Mutations in a minibinder directed at geranylgeranyl transferase type-2 subunit beta

The target is geranylgeranyl transferase type-2 subunit beta from Strongyloidea.

Target sequence: MQDDNKYEQLVVFCIADEVDTRFSFCAVATLYLIDRLNAIDVEKAIEYVLKCYNFDGGFGTRPGSESHAGQVYCCIGTLCITQRLSSIDRDRTAEWLAQRQCASGGLNGRPEKLPDVCYSWWVLASLAILRRLDWVDKSDPFHTVFGVAGLSLLGTDNLSPVDAVFCMPKYSLKGKSLC

Starting minibinder sequence: ERSLELEYEIPENPRAWRMKRVTYEGKTYAAWLRATPDGKGVEVAVHDAETNEEVPFNVRVTIIN

Structure prediction before any mutation:
């Protein structure tokens, strides 16, 4: 009880500073998981995330920052938890995300960058949340670059189902799974 | 009306937006650029770096290799 109040006050302070969309996602996701989301001004968190929404369909760290797959994931996750995905153009964002797929089949974090397994999670999870995961080429030659969590999202046999918002096995979320 | 001169190097994916931070009269803007569909020009949009709102500029772009 008292520990929850201290944590809620710290999270409110971080959101009020509007410093970084990664902090917004971390705060919102944590509070959701401990059933304390009502302790913060969710509308202010959503307002900040939407200020970071770029016309190319991606999201940046701060308003006017370049789109990056990590920030897209954090912002899409925040909008998913707060039930405000309708505030963005899903197809425009999904197109930006699908463009992360290189000729090798791997996924980059922004245009012209090399692919990395880390970026694969951010891109695949965001597309899963947007229900546009079928926009990525999933042919056999490309599956080897997606990583274990990404392969779980794609439905690879023998992998536990993973929640796209929390990057956790669905069974560990005890009914809080969102995607 | 505000004016900028920018350089643009055509990337491997010329239809993807690329962003450059630019300073005009002490203030920072985000200038977004991509090649036109016919490949003969450059589309430009300038946004305020703090509010992310589009701001009108007259922009002259030089394509470099």
């Amino acid at each position: 009880m008292q520990d929850d109040n201290k944590y809620e006050q710290l999270v409110v302070f971080c959101i009020a500073d509007e410093v970084d969309t990664r902090f917004s996602f971390c705060a919102v996701a944590t509070l959701y998981l401990i059933d304390r989301l009502n302790a913060i001004d969710v509308e202010k968190a959503i307002e900040y995330v939407l200020k970071c929404y770029n016309f190319d369909g991606g999201f940046g760290t701060r308003p006017g920052s370049e789109s990056h797959a990590g920030q897209v994931y954090c912002c899409i996750g925040t909008l998913c938890i707060t039930q405000r995905l309708s505030s963005i153009d899903r197809d425009r964002t999904a197109e930006w995300l699908a463009q992360r797929q290189c000729a090798s089949g791997g996924l980059n974090g922004r245009p012209e960058k090399l692919p990395d397994v880390c970026y694969s999670w951010w891109v695949l999870a965001s597309l899963a949340i947007l229900r546009r995961l079928d926009w990525v080429d999933k042919s056999d030659p490309f599956h080897t670059v997606f990583g274990v969590a990404g392969l779980s999202l794609l439905g690879t046999d023998n992998l536990s189902p993973v929640d796209a918002v929390f990057c956790m096995p669905k069974y560990s979320l005890k009914g809080k799974s969102l995607c | 009306e505000r004016s900028l001169e920018l350089e643009y190097e055509i990337p491997e994916n010329p239809r993807a937006w690329r962003m450059k931070r630019v300073t005009y009269e002490g203030k920072t803007y985000a200038a977004w650029l991509r090649a036109t569909p016919d490949g003969k020009g450059v589309e430009v949009a300038v946004h305020d770096a703090e509010t992310n709102e589009e701001v009108p500029f007259n922009v002259r772009v030089t394509i470099i290799n």

All structures and binding outcomes described here are computational predictions, not experimental measurements.

The first variant, E50H, ranks level with the starting design. Binder position 50 lies in a loop and only grazes target P63, whether it holds glutamate or histidine. With so little contact, removing the negative charge appears to matter little, and the starting design remains the running best.

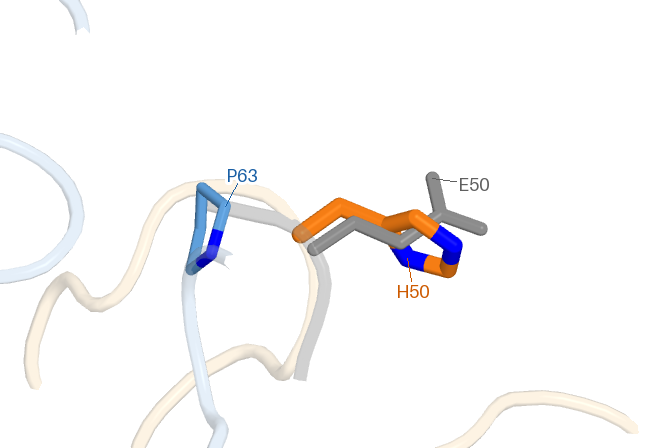
E50H beside target P63, with the old side chain in gray, the new one in orange and target residues in blue. The close-ups each come from a single predicted structure, whose polar contacts are dashed; the text follows the consensus of the predictions, so the two can differ.

A16R is predicted to impair binding and is discarded. In the starting design, the small loop residue A16 rests against target P111, whereas the arginine cannot be placed with confidence. A long, positively charged side chain may be hard to accommodate here, with the target's own R100 nearby.

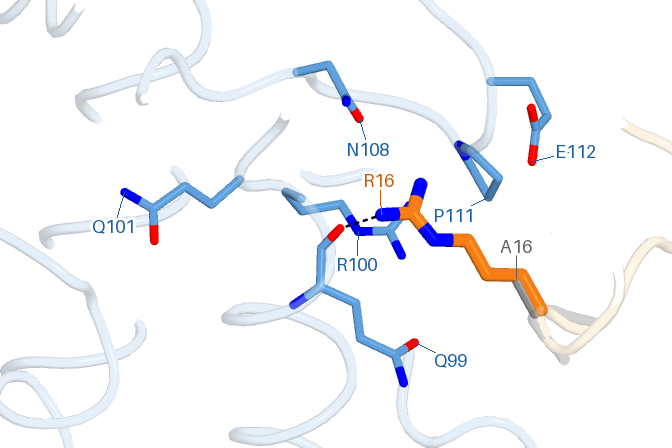
A16R with target residues including Q99, R100, P111 and E112.

D48N leaves the ranking essentially unchanged. D48, on the binder's fourth strand, has no consistent contact with the target, so its charge probably contributes little to the interface. The position of the neutral asparagine is uncertain, and the mutation is not kept.

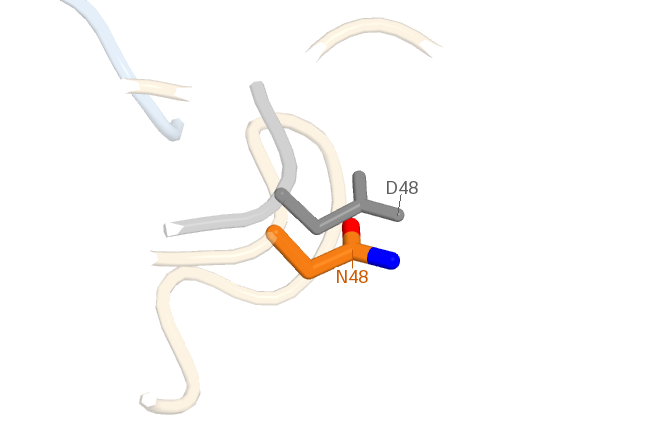
D48N, with no target residue close enough to be drawn.

N52S ranks lower than the running best. From a binder loop, N52 forms hydrogen bonds to target N54 and to the backbone of target K51 and Y53. The serine has no well-defined placement. Its shorter side chain probably cannot reproduce the network made by an amide, which both donates and accepts hydrogen bonds, so N52 stays.

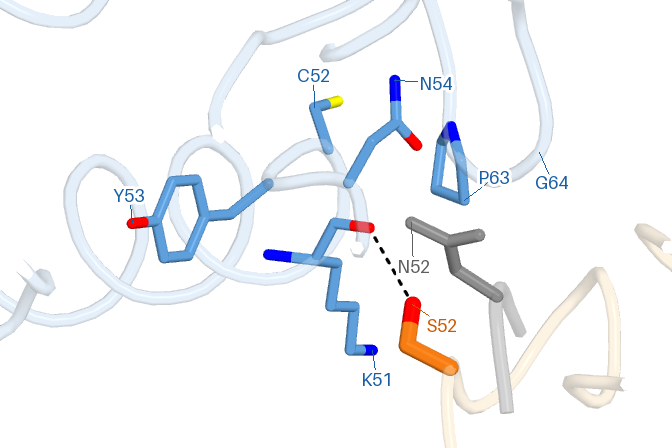
N52S with target residues including K51, Y53 and N54.

E50I is predicted to be tolerated, with no advantage. Like glutamate and histidine, isoleucine only brushes target P63, so a hydrophobic side chain finds little to bury here. Elsewhere, binder W32 loses its packing against target F55 without an evident effect on the ranking. E50 is retained.

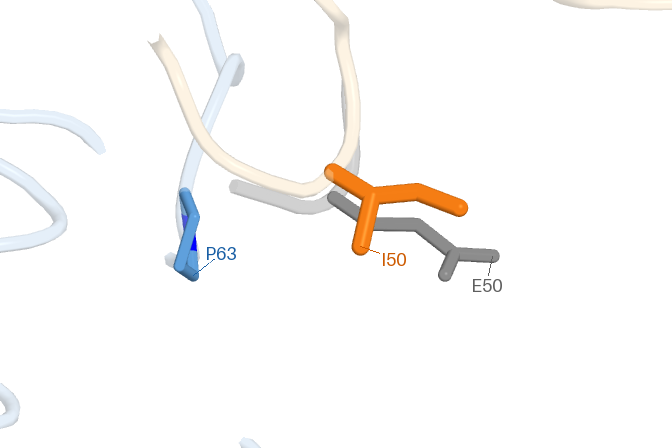
E50I beside target P63.

The variant R21K ranks about the same as the running best. R21, on the binder's second strand, donates a hydrogen bond to the backbone of target G64. Lysine preserves the positive charge, but its placement is unresolved, so it is unclear whether that bond is replaced or simply dispensable. The arginine stays.

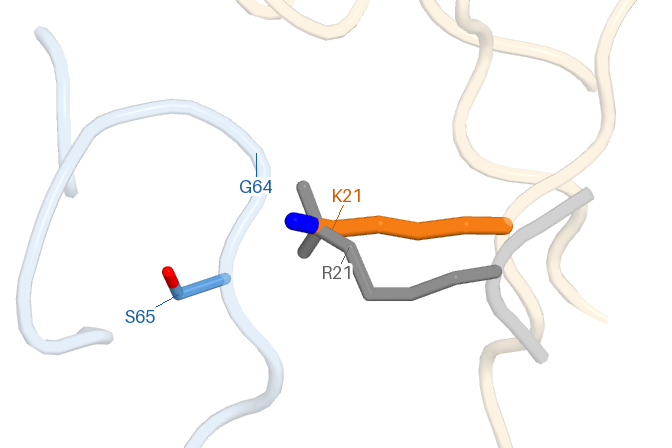
R21K with target G64 and S65.

A30F gives a predicted loss and is set aside. A30 lies on the binder's third strand, in marginal contact with target G64, and the phenylalanine adopts no reliable position. There may be too little room for an aromatic ring so near the target backbone, although the contacts do not establish a clash.

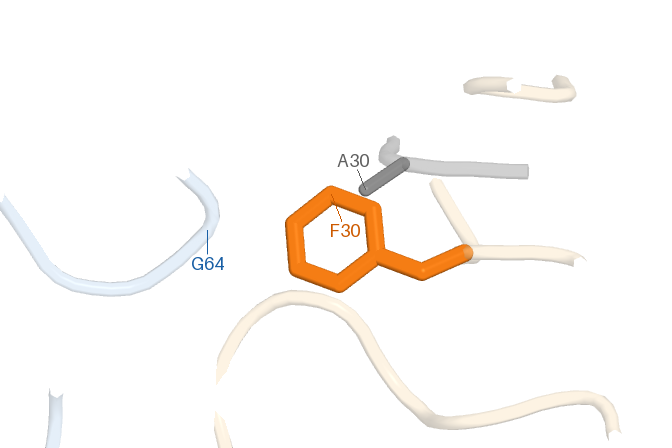
A30F beside target G64.

D48E is predicted to be neutral. It lengthens the acidic side chain at a binder position that lacks steady contact with the target, and the glutamate's placement is uncertain. Together with D48N, this suggests that modest changes in charge or length matter little here. D48 remains.

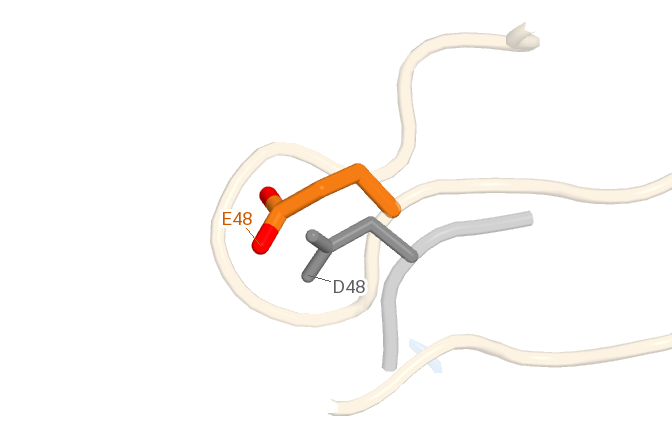
D48E, with no target residue near enough to appear.

With R18H, the ranking again holds about level. R18, on the binder's second strand, lies against target E112, while the histidine is not confidently positioned. Although arginine and glutamate carry opposite charges, their contact is one of packing and does not appear essential. The mutation is not carried forward.

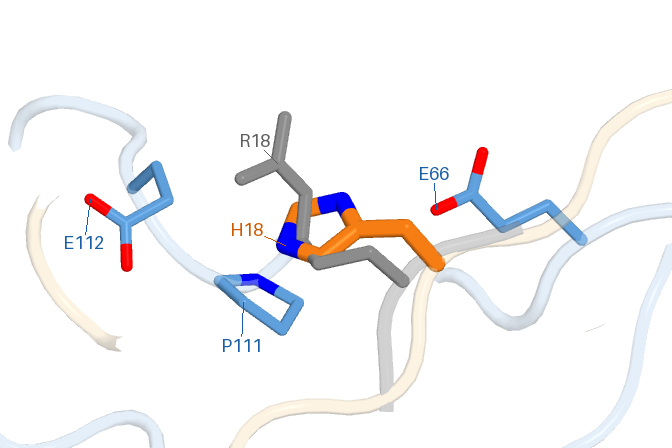
R18H with target E66, P111 and E112.

W32Y produces a large predicted gain and becomes the running best. On the binder's third strand, W32 packs against target N54, F55 and D56; the smaller tyrosine keeps the contacts with F55 and D56. Elsewhere, binder A49 gains a backbone-to-backbone hydrogen bond with target G64, and binder A16 loses its packing on target P111. These shifts suggest that the smaller ring lets the binder settle differently, though the contacts at position 32 do not by themselves explain so large a gain.

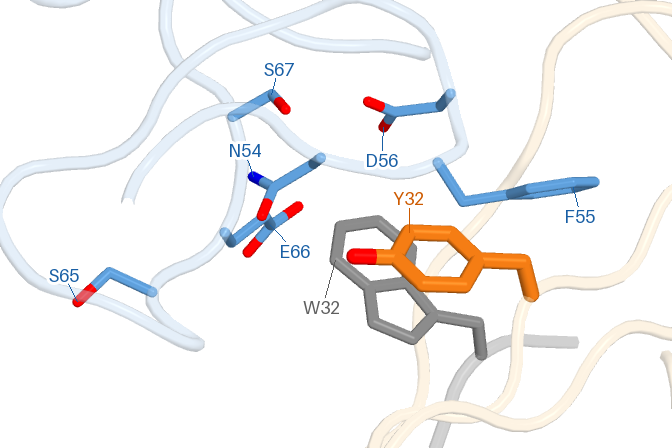
W32Y with target residues including N54, F55 and D56.

Added to this design, A16N is predicted to improve binding. In the W32Y background, binder A16 makes only glancing contact with target Q99 and R100. Asparagine packs against Q99 and P111 and forms a hydrogen bond to R100. A compact, neutral amide seems to bridge the gap without the length and positive charge of the arginine tried earlier. W32Y+A16N is now the running best.

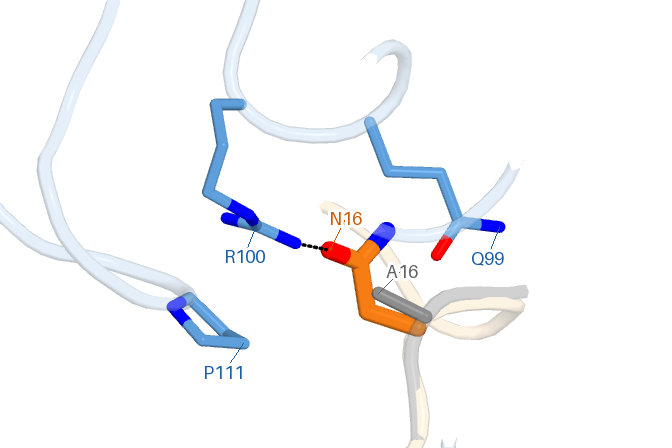
A16N with target Q99, R100 and P111.

H47F is predicted to be tolerated but brings no gain. Both histidine and phenylalanine pack against target F55 from the binder's fourth strand. A flat ring seems sufficient for this contact, with no evident benefit from greater hydrophobicity, and H47 is kept.

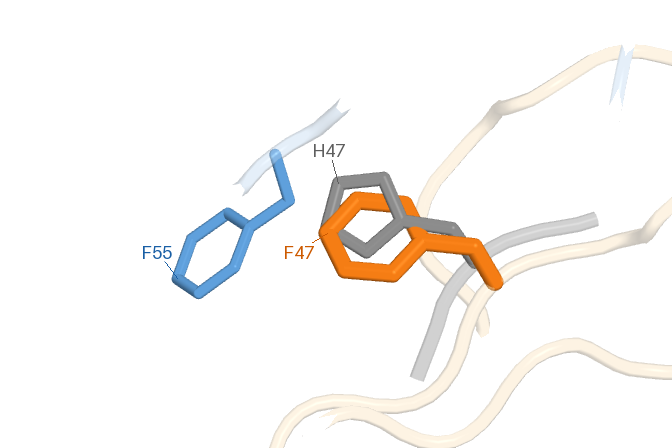
H47F beside target F55.

M19Y ranks higher than the running best. On the binder's second strand, M19 packs against target E66. Tyrosine maintains that contact, extends the packing to S65 and hydrogen-bonds to the backbone of G64. The neighboring contacts also shift: the backbone of binder R15 gains a hydrogen bond to target Q99, while that of binder N13 loses its bond to target E112. Binder N16 and R18 no longer pack on target Q99 and P111, respectively. The broad ring and polar tip plausibly outweigh these losses, and W32Y+A16N+M19Y becomes the running best.

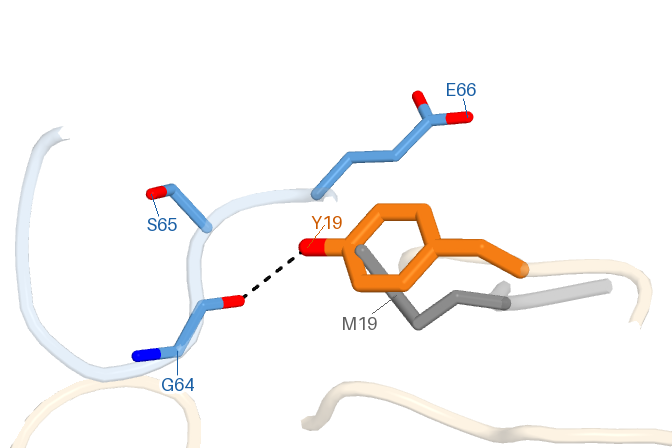
M19Y with target G64, S65 and E66.

Y32F is predicted to be severely damaging and is rejected. In the running best, binder Y32 now hydrogen-bonds to target N54 as well as packing against N54, F55 and D56. Phenylalanine retains this packing but loses the hydrogen bond, and a bond gained between binder R21 and the backbone of target G64 does not compensate. Because the two side chains differ only by a hydroxyl, the result points to that group as important, probably through its bond to N54.

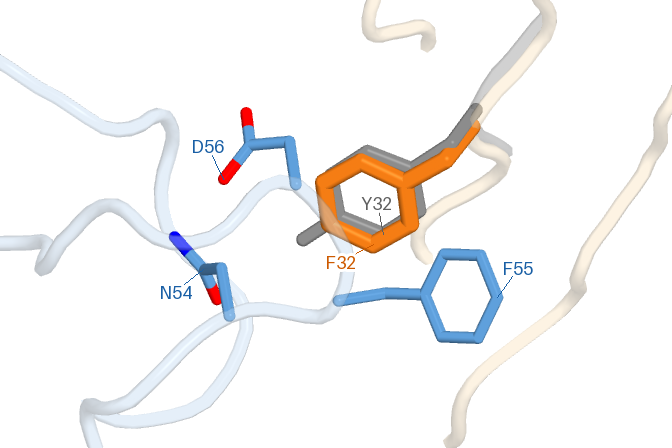
Y32F with target N54, F55 and D56.

E12K makes no appreciable difference to the ranking. The binder loop residue E12 forms a backbone hydrogen bond to target E112, while bringing two negative charges close together. Lysine keeps the bond, removes the like-charge pairing and packs against E112. The apparently better charge match yields no predicted benefit, perhaps because the main interaction here uses the backbone. E12 stays.

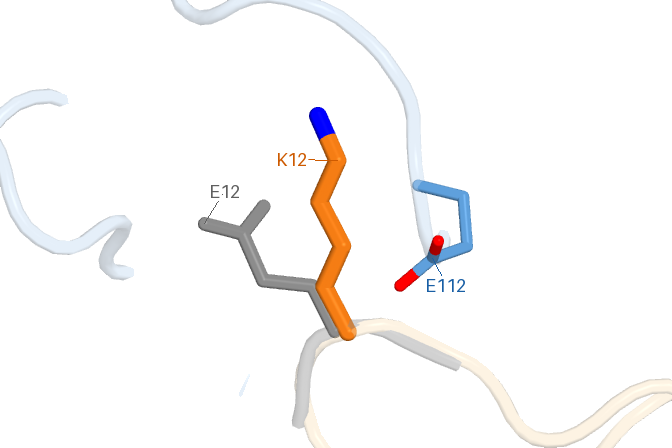
E12K beside target E112.

Y32T results in a predicted loss and is not adopted. Threonine carries a hydroxyl, but on a much shorter side chain. It makes only slight contact with target F55 and gives up tyrosine's packing and its hydrogen bond to target N54. Binder N16 gains a hydrogen bond to target E112, which does not make up the difference. A hydroxyl therefore seems useful only with the reach to deliver it, although the contacts do not explain why threonine fares less poorly than phenylalanine.

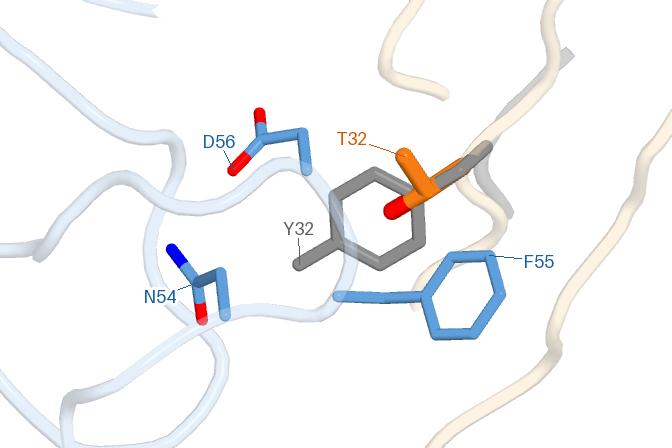
Y32T with target N54, F55 and D56.

The best design overall is W32Y+A16N+M19Y, which ranks far higher than the starting design and has a confidently predicted interface.

Final minibinder sequence: ERSLELEYEIPENPRNWRYKRVTYEGKTYAAYLRATPDGKGVEVAVHDAETNEEVPFNVRVTIIN

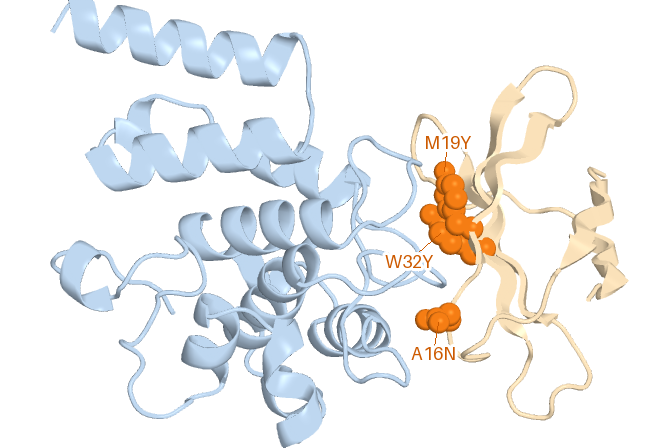
The final complex, with the target in pale blue, the binder in pale orange and the side chains that differ from the start as orange spheres.

Against this largely loop-built target site, the predictions favor aromatic packing combined with well-placed, neutral hydrogen-bonding groups. Target N54, F55 and D56 form a central patch, contacted by binder W17, Y32, A45 and H47. Tyrosine is preferred at position 32, apparently because it provides both a ring and a hydroxyl that reaches N54, while either histidine or phenylalanine serves at 47. Asparagine is favored at 52, where it bonds to target N54 and the backbone of K51 and Y53. Tyrosine at 19 suits the target's G64 to E66 loop, and asparagine at 16 suits target R100 and P111. The backbones of binder E12 and R15 add hydrogen bonds to target E112 and Q99.

The predictions disfavor removing the hydroxyl or the ring at binder position 32, shortening N52 to serine, and introducing a bulky arginine at 16 or phenylalanine at 30. The mutations tried at positions 12, 18, 21, 48 and 50 make little predicted difference, even where they appear to improve the charge match.